The starting design is a 90-residue minibinder that lays its first and third helices against ribosomal silencing factor RsfS from Bacteroidota.

Target: MKRVKSRQTDSEQLNQLIVEGIRDKKGKNIVQLDLRKLGDAPADFFIICEGDSNTHVKAISDSIYKKVKDEMNTMPSHTEGSSNAKWVLMDYFNTVVHVFYPETRQFYELENLWSDAETTEFAEV

Starting design: RRRRRRRRRYKRLLKKMMILLPRVSNDDDDDDAVQFFSFSISFVYRLIDNADDDDDDDDDDDDDDDVDARIRYILRLLWMSLMTFLIRRR

Folding the sequences together gives this model.
Amino acid sequence: MKRVKSRQTDSEQLNQLIVEGIRDKKGKNIVQLDLRKLGDAPADFFIICEGDSNTHVKAISDSIYKKVKDEMNTMPSHTEGSSNAKWVLMDYFNTVVHVFYPETRQFYELENLWSDAETTEFAEV
Amino acid sequence: RRRRRRRRRYKRLLKKMMILLPRVSNDDDDDDAVQFFSFSISFVYRLIDNADDDDDDDDDDDDDDDVDARIRYILRLLWMSLMTFLIRRR
């Protein structure tokens, strides 16, 4: 087997740090969708969670940004929605993070749209 | 056959985009954006249909891989553009 570091190893570290960043700010209903086997997905993983206020959503997204930058020296290629903070998207290429206000999460139902993904639910802190 | 399955799966992503699109408001300004995304989705659908009609030919994989890579790139851009549009509306 080739010794070259696989994308899964980098994705595992990235995804672990994202979940840690969410937990550090008491993010709720944390799920990871593994989209790799679907063949129709725009990324390898979605990580979806929610905060209970605009301020909470912003704090979660800031925590993710700081932790991933501090531990992996990695920044998202694109971030959207930080100012309104009803839906913050952080694009880390292979993993896309969605931090939702709860009504927004229920309105778009992205998890339902991708219901054939392999889903992992993370315990809240 | 793997390439044809991948391209049929690309159509599934376009269908997911079409599910999300009616959730925009009926504001007159939104009608132009809805038309833009509907046109863009239809265009990419036709692009995939043209690729699906070709026989699966492996004697030059570089050309086929380039087509699939271009389609995946366009699909990702379109998906992320749609997400940006939906987020900015809220």
């Amino acid at each position: 087997m080739k010794r070259v570091k696989s994308r899964q190893t980098d994705s595992e570290q990235l995804n672990q740090l994202i979940v840690e960043g969410i937990r550090d700010k008491k993010g709720k209903n944390i799920v990871q969708l593994d989209l790799r086997k679907l063949g129709d997905a725009p990324a390898d993983f979605f990580i979806i969670c929610e905060g209970d206020s605009n301020t909470h959503v912003k704090a979660i997204s800031d925590s993710i940004y700081k932790k991933v930058k501090d531990e992996m020296n990695t920044m998202p290629s694109h971030t959207e929605g930080s100012s309104n903070a009803k839906w913050v998207l952080m694009d880390y290429f292979n993993t896309v993070v969605h931090v939702f206000y709860p009504e927004t999460r229920q309105f778009y139902e992205l998890e339902n749209l991708w219901s054939d993904a392999e889903t992992t639910e993370f315990a809240e802190v | 056959r793997r390439r044809r399955r991948r391209r049929r799966r690309y159509k599934r992503l376009l269908k997911k985009m079409m599910i999300l699109l009616p959730r925009v408001s009926n504001d007159d300004d939104d009608d132009d954006a809805v038309q833009f995304f509907s046109f863009s989705i239809s265009f990419v659908y036709r692009l995939i249909d043209n690729a699906d009609d070709d026989d699966d030919d492996d004697d030059d994989d570089d050309d086929d891989d380039d087509v699939d890579a271009r389609i995946r790139y366009i699909l990702r851009l379109l998906w992320m553009s749609l997400m940006t549009f939906l987020i900015r509306r809220r």

Binder helix 1 runs past the target's Asp40, Leu113 and Trp114. Helix 3 crosses the target's Pro42 and a sheet bearing Glu80, Trp87 and Leu89. Nothing here has been made or tested, and all structures and binding effects are computed. Substitutions are always in the binder, and each trial is judged against the baseline, the best design so far.

## Trial 1: position 87

The substitution p.Ile87Arg replaces a helix 3 residue resting on the target's Glu80, Trp87 and Leu89. Predicted affinity falls sharply. No reliable bound arrangement emerges, perhaps because a long, charged side chain fits poorly against this largely hydrophobic patch.

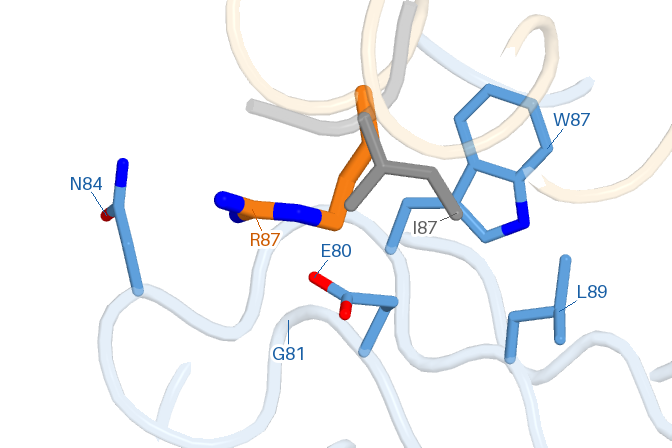
Binder p.Ile87Arg near target Glu80, Trp87 and Leu89, with the old side chain gray, the new one orange and target residues blue. Throughout, dashed lines are the polar contacts of just the one model drawn; the text follows the consensus of the predictions, so the two can differ.

## Trial 2: position 16

Lys16, in helix 1, forms a salt bridge with target Asp40 and touches Leu113 and Trp114. Were the binder to take on p.Lys16Arg, the expected result would be essentially unchanged binding. Arginine keeps those contacts and adds the target's Asp116 and Leu113 backbone, with no evident benefit. Lysine stays.

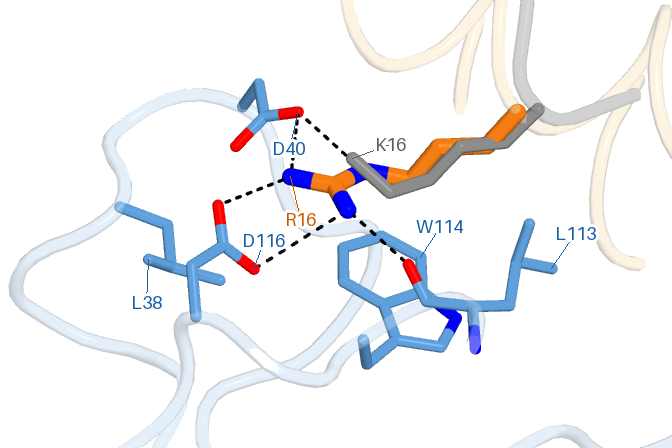
Binder p.Lys16Arg beside target Asp40, Leu113, Trp114 and Asp116.

## Trial 3: position 13

Leu13, in helix 1, lies against target Asp40 and Trp114. With p.Leu13Arg, the prediction is a better binder, which becomes the baseline. Arg13 forms salt bridges with target Asp40 and Asp116, hydrogen-bonds to the Leu113 backbone and leans on Leu113 and Trp114. The binder shifts, bringing its Lys16 to target Asn112. Arginine probably suits this site because its charged tip complements the acids while its stem covers nonpolar surface.

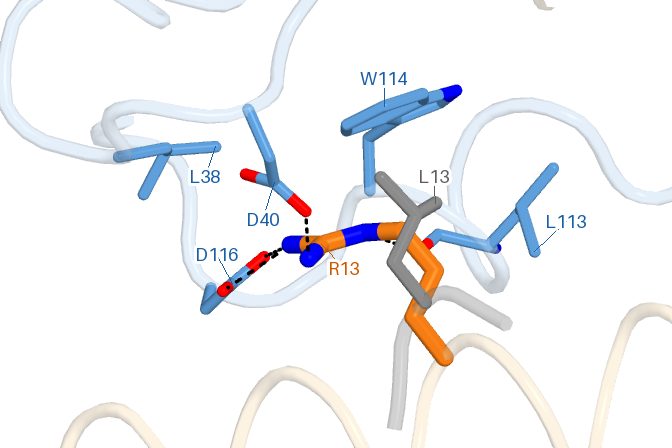
Binder p.Leu13Arg near target Asp40, Leu113, Trp114 and Asp116, with the old binder laid onto the new pose.

## Trial 4: position 90

The terminal Arg90 only grazes target Asn84. Carrying p.Arg90Gln, the binder is predicted to attach far less firmly. Glutamine hydrogen-bonds to target Tyr108 and, through its backbone, to Asn84, so local contacts do not explain the loss. Farther away, binder Arg13 loses its packing against target Leu113, which may contribute.

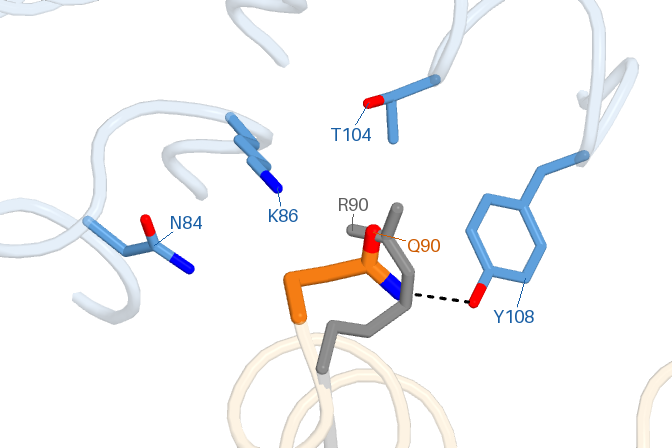
Binder p.Arg90Gln among target Asn84, Lys86, Thr104 and Tyr108.

## Trial 5: positions 23, 24 and 87

In helix 1, Arg23 hydrogen-bonds to the target's Phe107 backbone and Val24 touches Phe107 and Tyr108, while Ile87 sits on the target's sheet. The computed call for p.Arg23Trp/p.Val24Ala/p.Ile87Thr is a large loss. The binder finds no dependable placement. Reduced hydrophobic contact or the bulk of tryptophan could be responsible, but the effects cannot be separated.

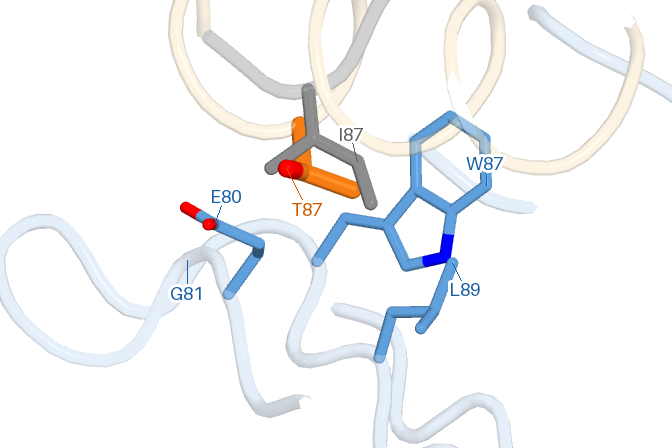
Binder p.Ile87Thr near target Glu80, Trp87 and Leu89.

## Trial 6: positions 9, 23 and 72

Arg9, in helix 1, pairs with target Asp116, while Arg23 and helix 3's Arg72 hydrogen-bond to the target backbone at Phe107 and Gly39, respectively. Where p.Arg9Ile/p.Arg23Tyr/p.Arg72Gln is made, modelled affinity drops steeply. Ile9 meets target Gly39 and Asp40, Tyr23 lies on Phe107 and Tyr108, and Gln72 makes no lasting contact. The binder shifts and its Arg13 also loses Asp116, suggesting that weakened charge pairing outweighs the added aromatic contact.

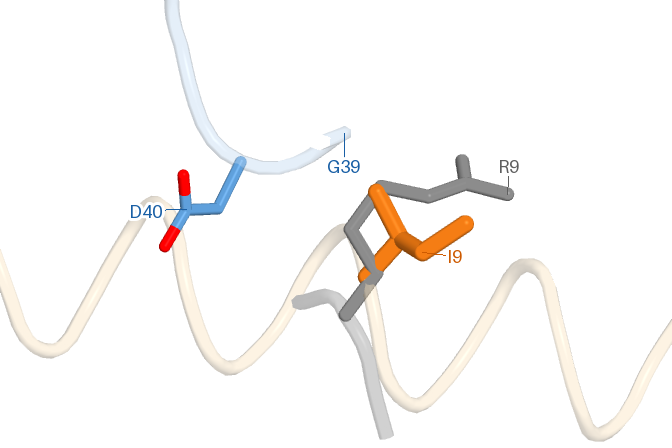
Binder p.Arg9Ile beside target Gly39 and Asp40, with the old binder laid onto the new pose.

## Trial 7: positions 13, 16 and 75

Arg13 bridges target Asp40 and Asp116, Lys16 engages Asn112, Leu113 and Ser115, and Leu75 in helix 3 touches Asp40. Were the binder to take on p.Arg13Gln/p.Lys16His/p.Leu75Asn, a large loss of binding would be expected. Gln13, His16 and Asn75 all hydrogen-bond to the target backbone, but position 13's salt bridges vanish. Neutral bonds may be poor compensation here, although no substitution is isolated.

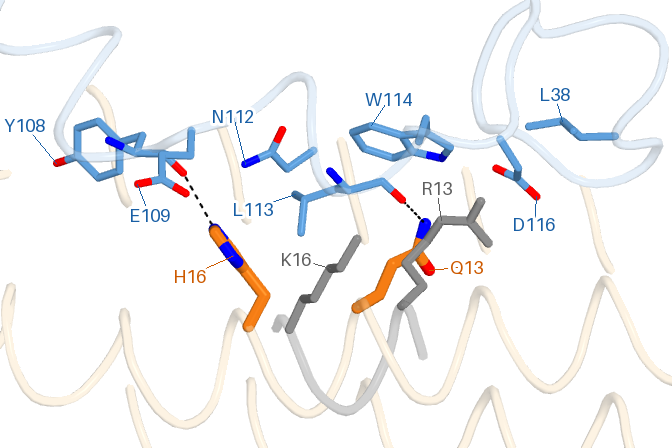
Binder p.Arg13Gln/p.Lys16His near target Tyr108, Asn112, Leu113 and Asp116.

## Trial 8: position 79

Trp79, in helix 3, nestles against target Pro42, Leu113 and Trp114. For p.Trp79Ala, the model gives a much worse binder. Alanine still reaches Pro42 and Trp114 but loses Leu113, and a methyl group presumably leaves empty much of the space the indole ring filled.

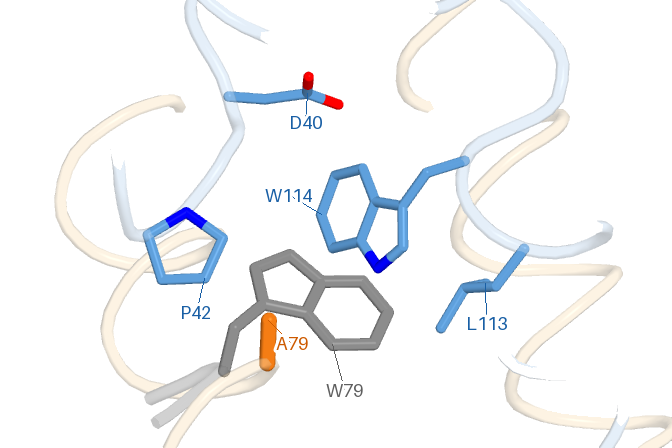
Binder p.Trp79Ala facing target Pro42, Leu113 and Trp114.

## Trial 9: positions 66, 72 and 86

Along helix 3, Asp66 has no stable partner, Arg72 bonds to the target's Gly39 backbone, and Leu86 touches target Trp87 and Tyr108. Carrying p.Asp66Ala/p.Arg72Phe/p.Leu86Ala, the binder is expected to hold much less firmly. Ala66 remains unengaged, Phe72 meets target Pro42, and Ala86 keeps both aromatic neighbors. Thinner coverage of those rings and the missing hydrogen bond are both plausible causes.

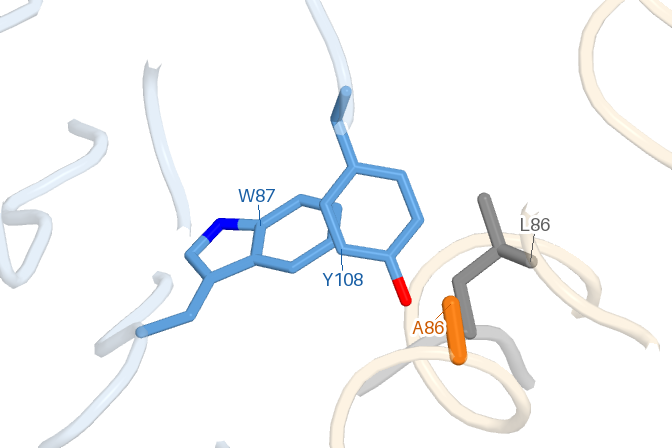
Binder p.Leu86Ala beside target Trp87 and Tyr108.

## Trial 10: positions 9, 72 and 76

Arg9 pairs with target Asp116, while Arg72 and Arg76 in helix 3 bond to the target backbone at Gly39 and Ala41, respectively. The predicted call for p.Arg9Glu/p.Arg72Lys/p.Arg76Ala is a severe loss. No convincing complex forms in the model. Glutamate could repel Asp116, and alanine has no side-chain hydrogen-bond donor, so several causes may combine.

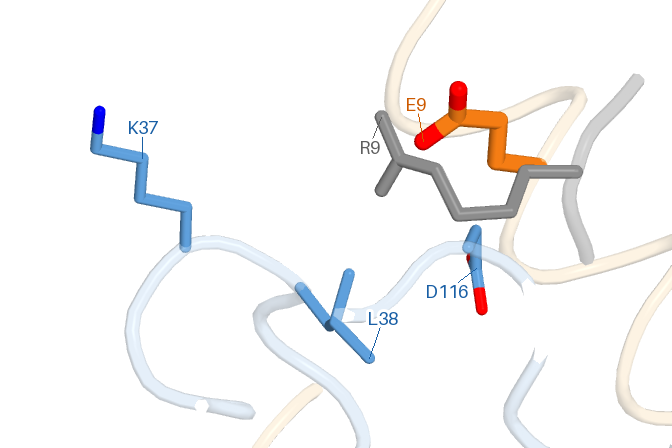
Binder p.Arg9Glu near target Lys37, Leu38 and Asp116, with the variant laid onto the earlier design's pose.

## Trial 11: positions 84, 87 and 90

Thr84, in helix 3, touches target Glu80, Ile87 covers Glu80, Trp87 and Leu89, and Arg90 brushes Asn84. Where p.Thr84Arg/p.Ile87Ala/p.Arg90Gln is made, predicted affinity climbs, and all three substitutions enter the baseline.

Arg84 forms a salt bridge with target Glu80 and lies along His78 and Leu89. Ala87 retains target Trp87 and Leu89, while Gln90 hydrogen-bonds to Tyr108 and touches Trp87 and Thr104. The small alanine may let its neighbors settle closer. Since p.Arg90Gln alone was unfavorable, the credit belongs to the combination.

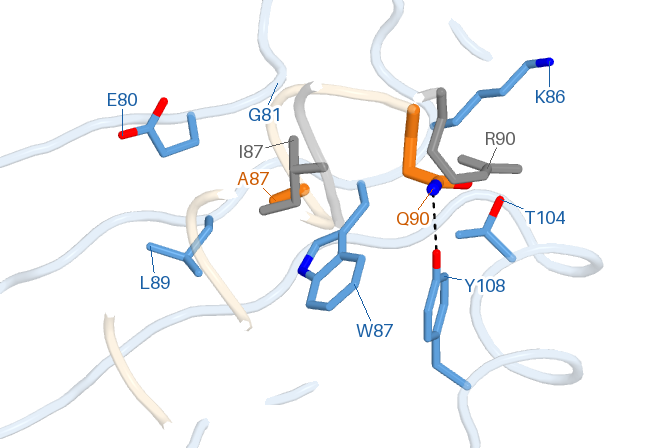
Binder p.Ile87Ala/p.Arg90Gln near target Trp87, Leu89, Thr104 and Tyr108.

## Trial 12: position 13

Arg13 still links target Asp40, Asp116 and the Leu113 backbone. Were the binder to take on p.Arg13Tyr, the modelled result would be far weaker binding. Tyrosine lies against target Asp40, Ala41, Pro42 and Trp114 but forms no salt bridge. Taken with leucine and glutamine at this position, it suggests that the site favors positive charge.

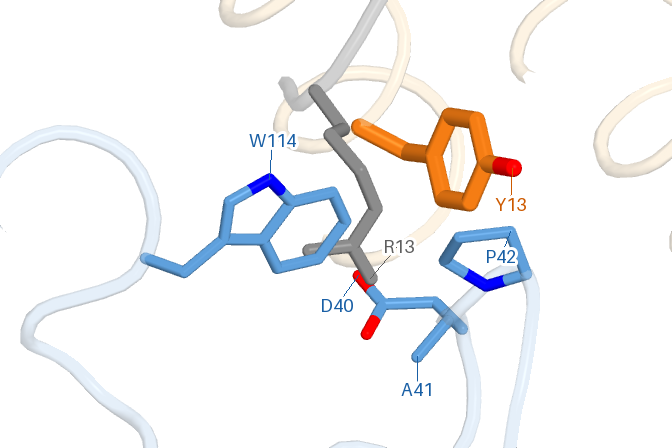
Binder p.Arg13Tyr near target Asp40, Pro42 and Trp114, with the old binder laid onto the new pose.

## Trial 13: positions 79, 80 and 88

In helix 3, Trp79 touches target Pro42 and Trp114, Met80 spans Pro42, Leu89, Asp91 and Val96, and Arg88 pairs with Glu80. With p.Trp79Leu/p.Met80Lys/p.Arg88Asn, the prediction is a far worse binder. Leu79 loses target Pro42, Lys80 trades Leu89 and Val96 for a salt bridge to Asp91, and Asn88 offers Glu80 only a hydrogen bond. The new ion pair apparently cannot repay these combined losses.

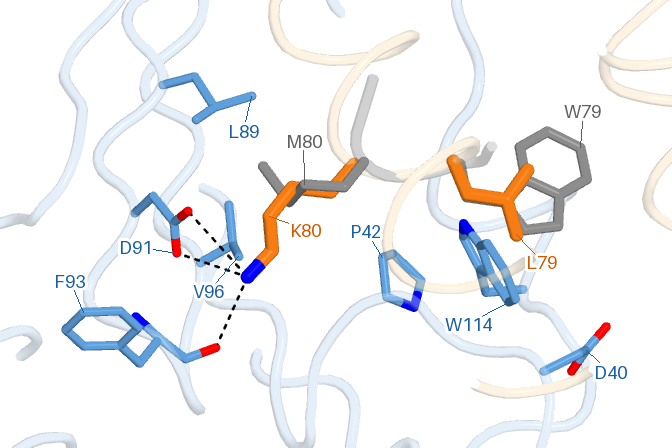
Binder p.Trp79Leu/p.Met80Lys near target Pro42, Leu89, Asp91, Val96 and Trp114.

## Trial 14: positions 10, 87 and 88

Tyr10, in helix 1, rests on target Asp40, Ala87 on Trp87 and Leu89, and Arg88 pairs with Glu80. Carrying p.Tyr10Asn/p.Ala87Val/p.Arg88Asn, the binder is predicted to grip far less firmly. Asn10 scarcely reaches Asp40, Val87 adds contact with Glu80, and Asn88 replaces the salt bridge with a hydrogen bond. The lost charge pair may matter, but so may either other substitution.

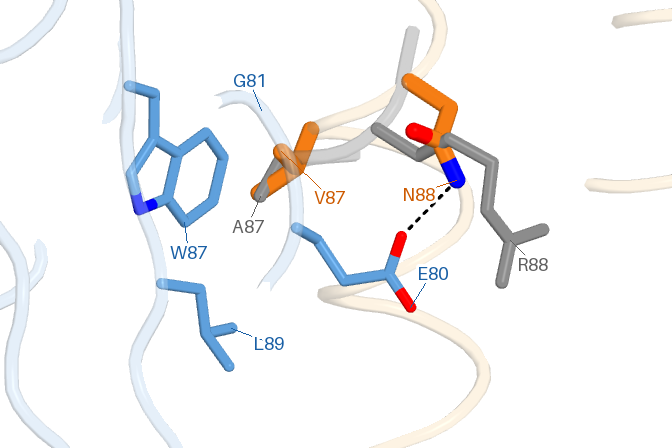
Binder p.Ala87Val/p.Arg88Asn beside target Glu80, Trp87 and Leu89.

## Trial 15: position 87

Ala87 sits against target Trp87 and Leu89. The computed call for p.Ala87Tyr is a large loss. As with arginine here, no trustworthy pose appears, which suggests too little room for a large side chain between helix and sheet.

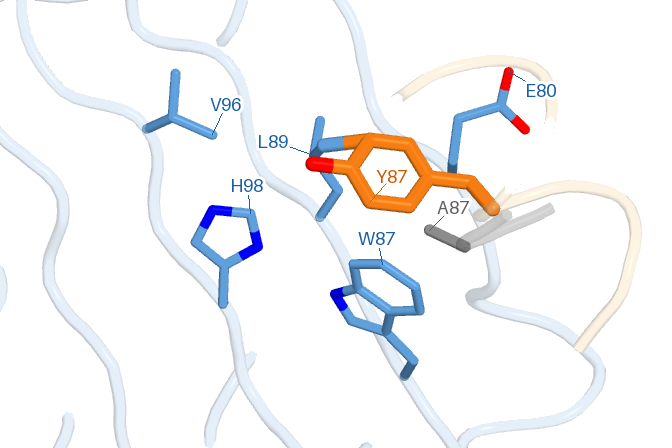
Binder p.Ala87Tyr near target Glu80, Trp87, Leu89 and His98.

## Trial 16: positions 10, 72 and 75

Tyr10 and Leu75 touch target Asp40, and Arg72 lies against Gly39. Where p.Tyr10Leu/p.Arg72Asn/p.Leu75Phe is made, expected affinity declines heavily. Leu10 and Asn72 only skim that loop, while Phe75 meets target Trp114 instead. Binder Leu20 and Arg23 also lose target Phe107. Together, the substitutions probably loosen the hold on the Asp40 loop.

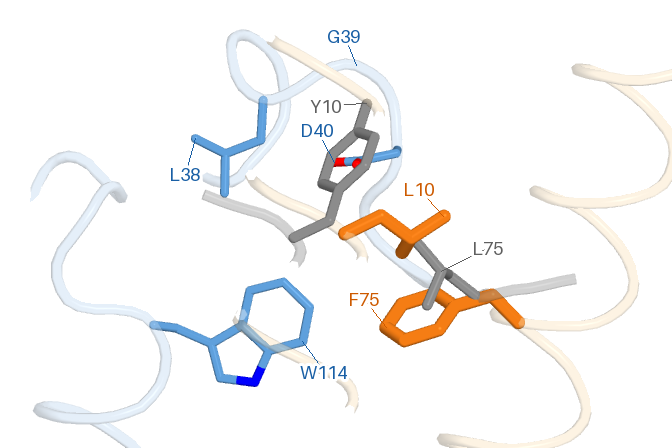
Binder p.Tyr10Leu/p.Leu75Phe near target Gly39, Asp40 and Trp114.

## Trial 17: position 64

Asp64, in helix 3, makes no persistent contact with the target. Were the binder to take on p.Asp64Val, predicted binding would be about the same. Valine is equally unengaged, which probably explains the indifference, and aspartate stays.

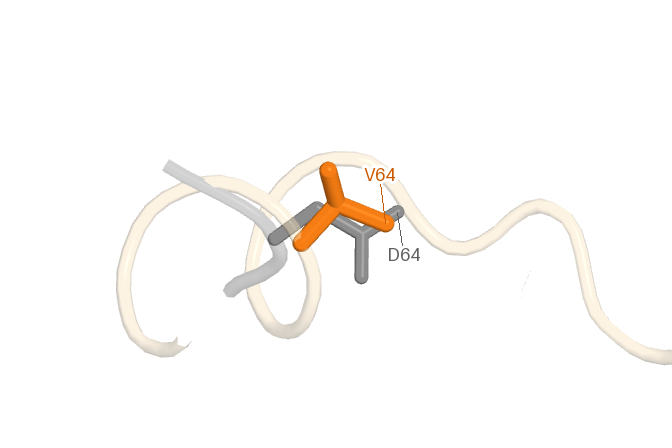
Binder p.Asp64Val, with no target residue close enough to be drawn.

## What the predictions favor

The best design carries p.Leu13Arg/p.Thr84Arg/p.Ile87Ala/p.Arg90Gln. It is predicted to bind far better than the starting design, with a confidently modelled interface.

Final design: RRRRRRRRRYKRRLKKMMILLPRVSNDDDDDDAVQFFSFSISFVYRLIDNADDDDDDDDDDDDDDDVDARIRYILRLLWMSLMRFLARRQ

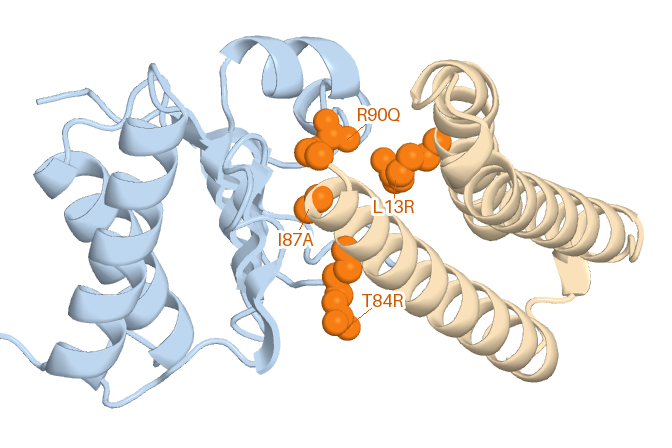
The final complex, with the target pale blue, the binder pale orange and side chains that differ from the start as orange spheres.

The predictions favor a hydrophobic center flanked by positive charge. The clearest single preferences are binder Arg13, between target Asp40 and Asp116, and a large ring at binder position 79, against target Pro42 and Trp114. Binder Met80, Met83 and Leu86 extend the nonpolar contact, while Leu20 and Val24 cover target Phe107 and Tyr108.

Evidence from combined substitutions also favors binder Arg9 near target Asp116, Arg72 and Arg76 along the Asp40 loop, and Arg84 and Arg88 beside target Glu80. Binder Gln90 is favored only in the company of Arg84 and Ala87.

The models argue against neutral residues at binder position 13, shrinking position 79, and placing arginine or tyrosine at position 87. Added contacts alone are a poor guide, since several variants gain them and are still predicted to bind less well.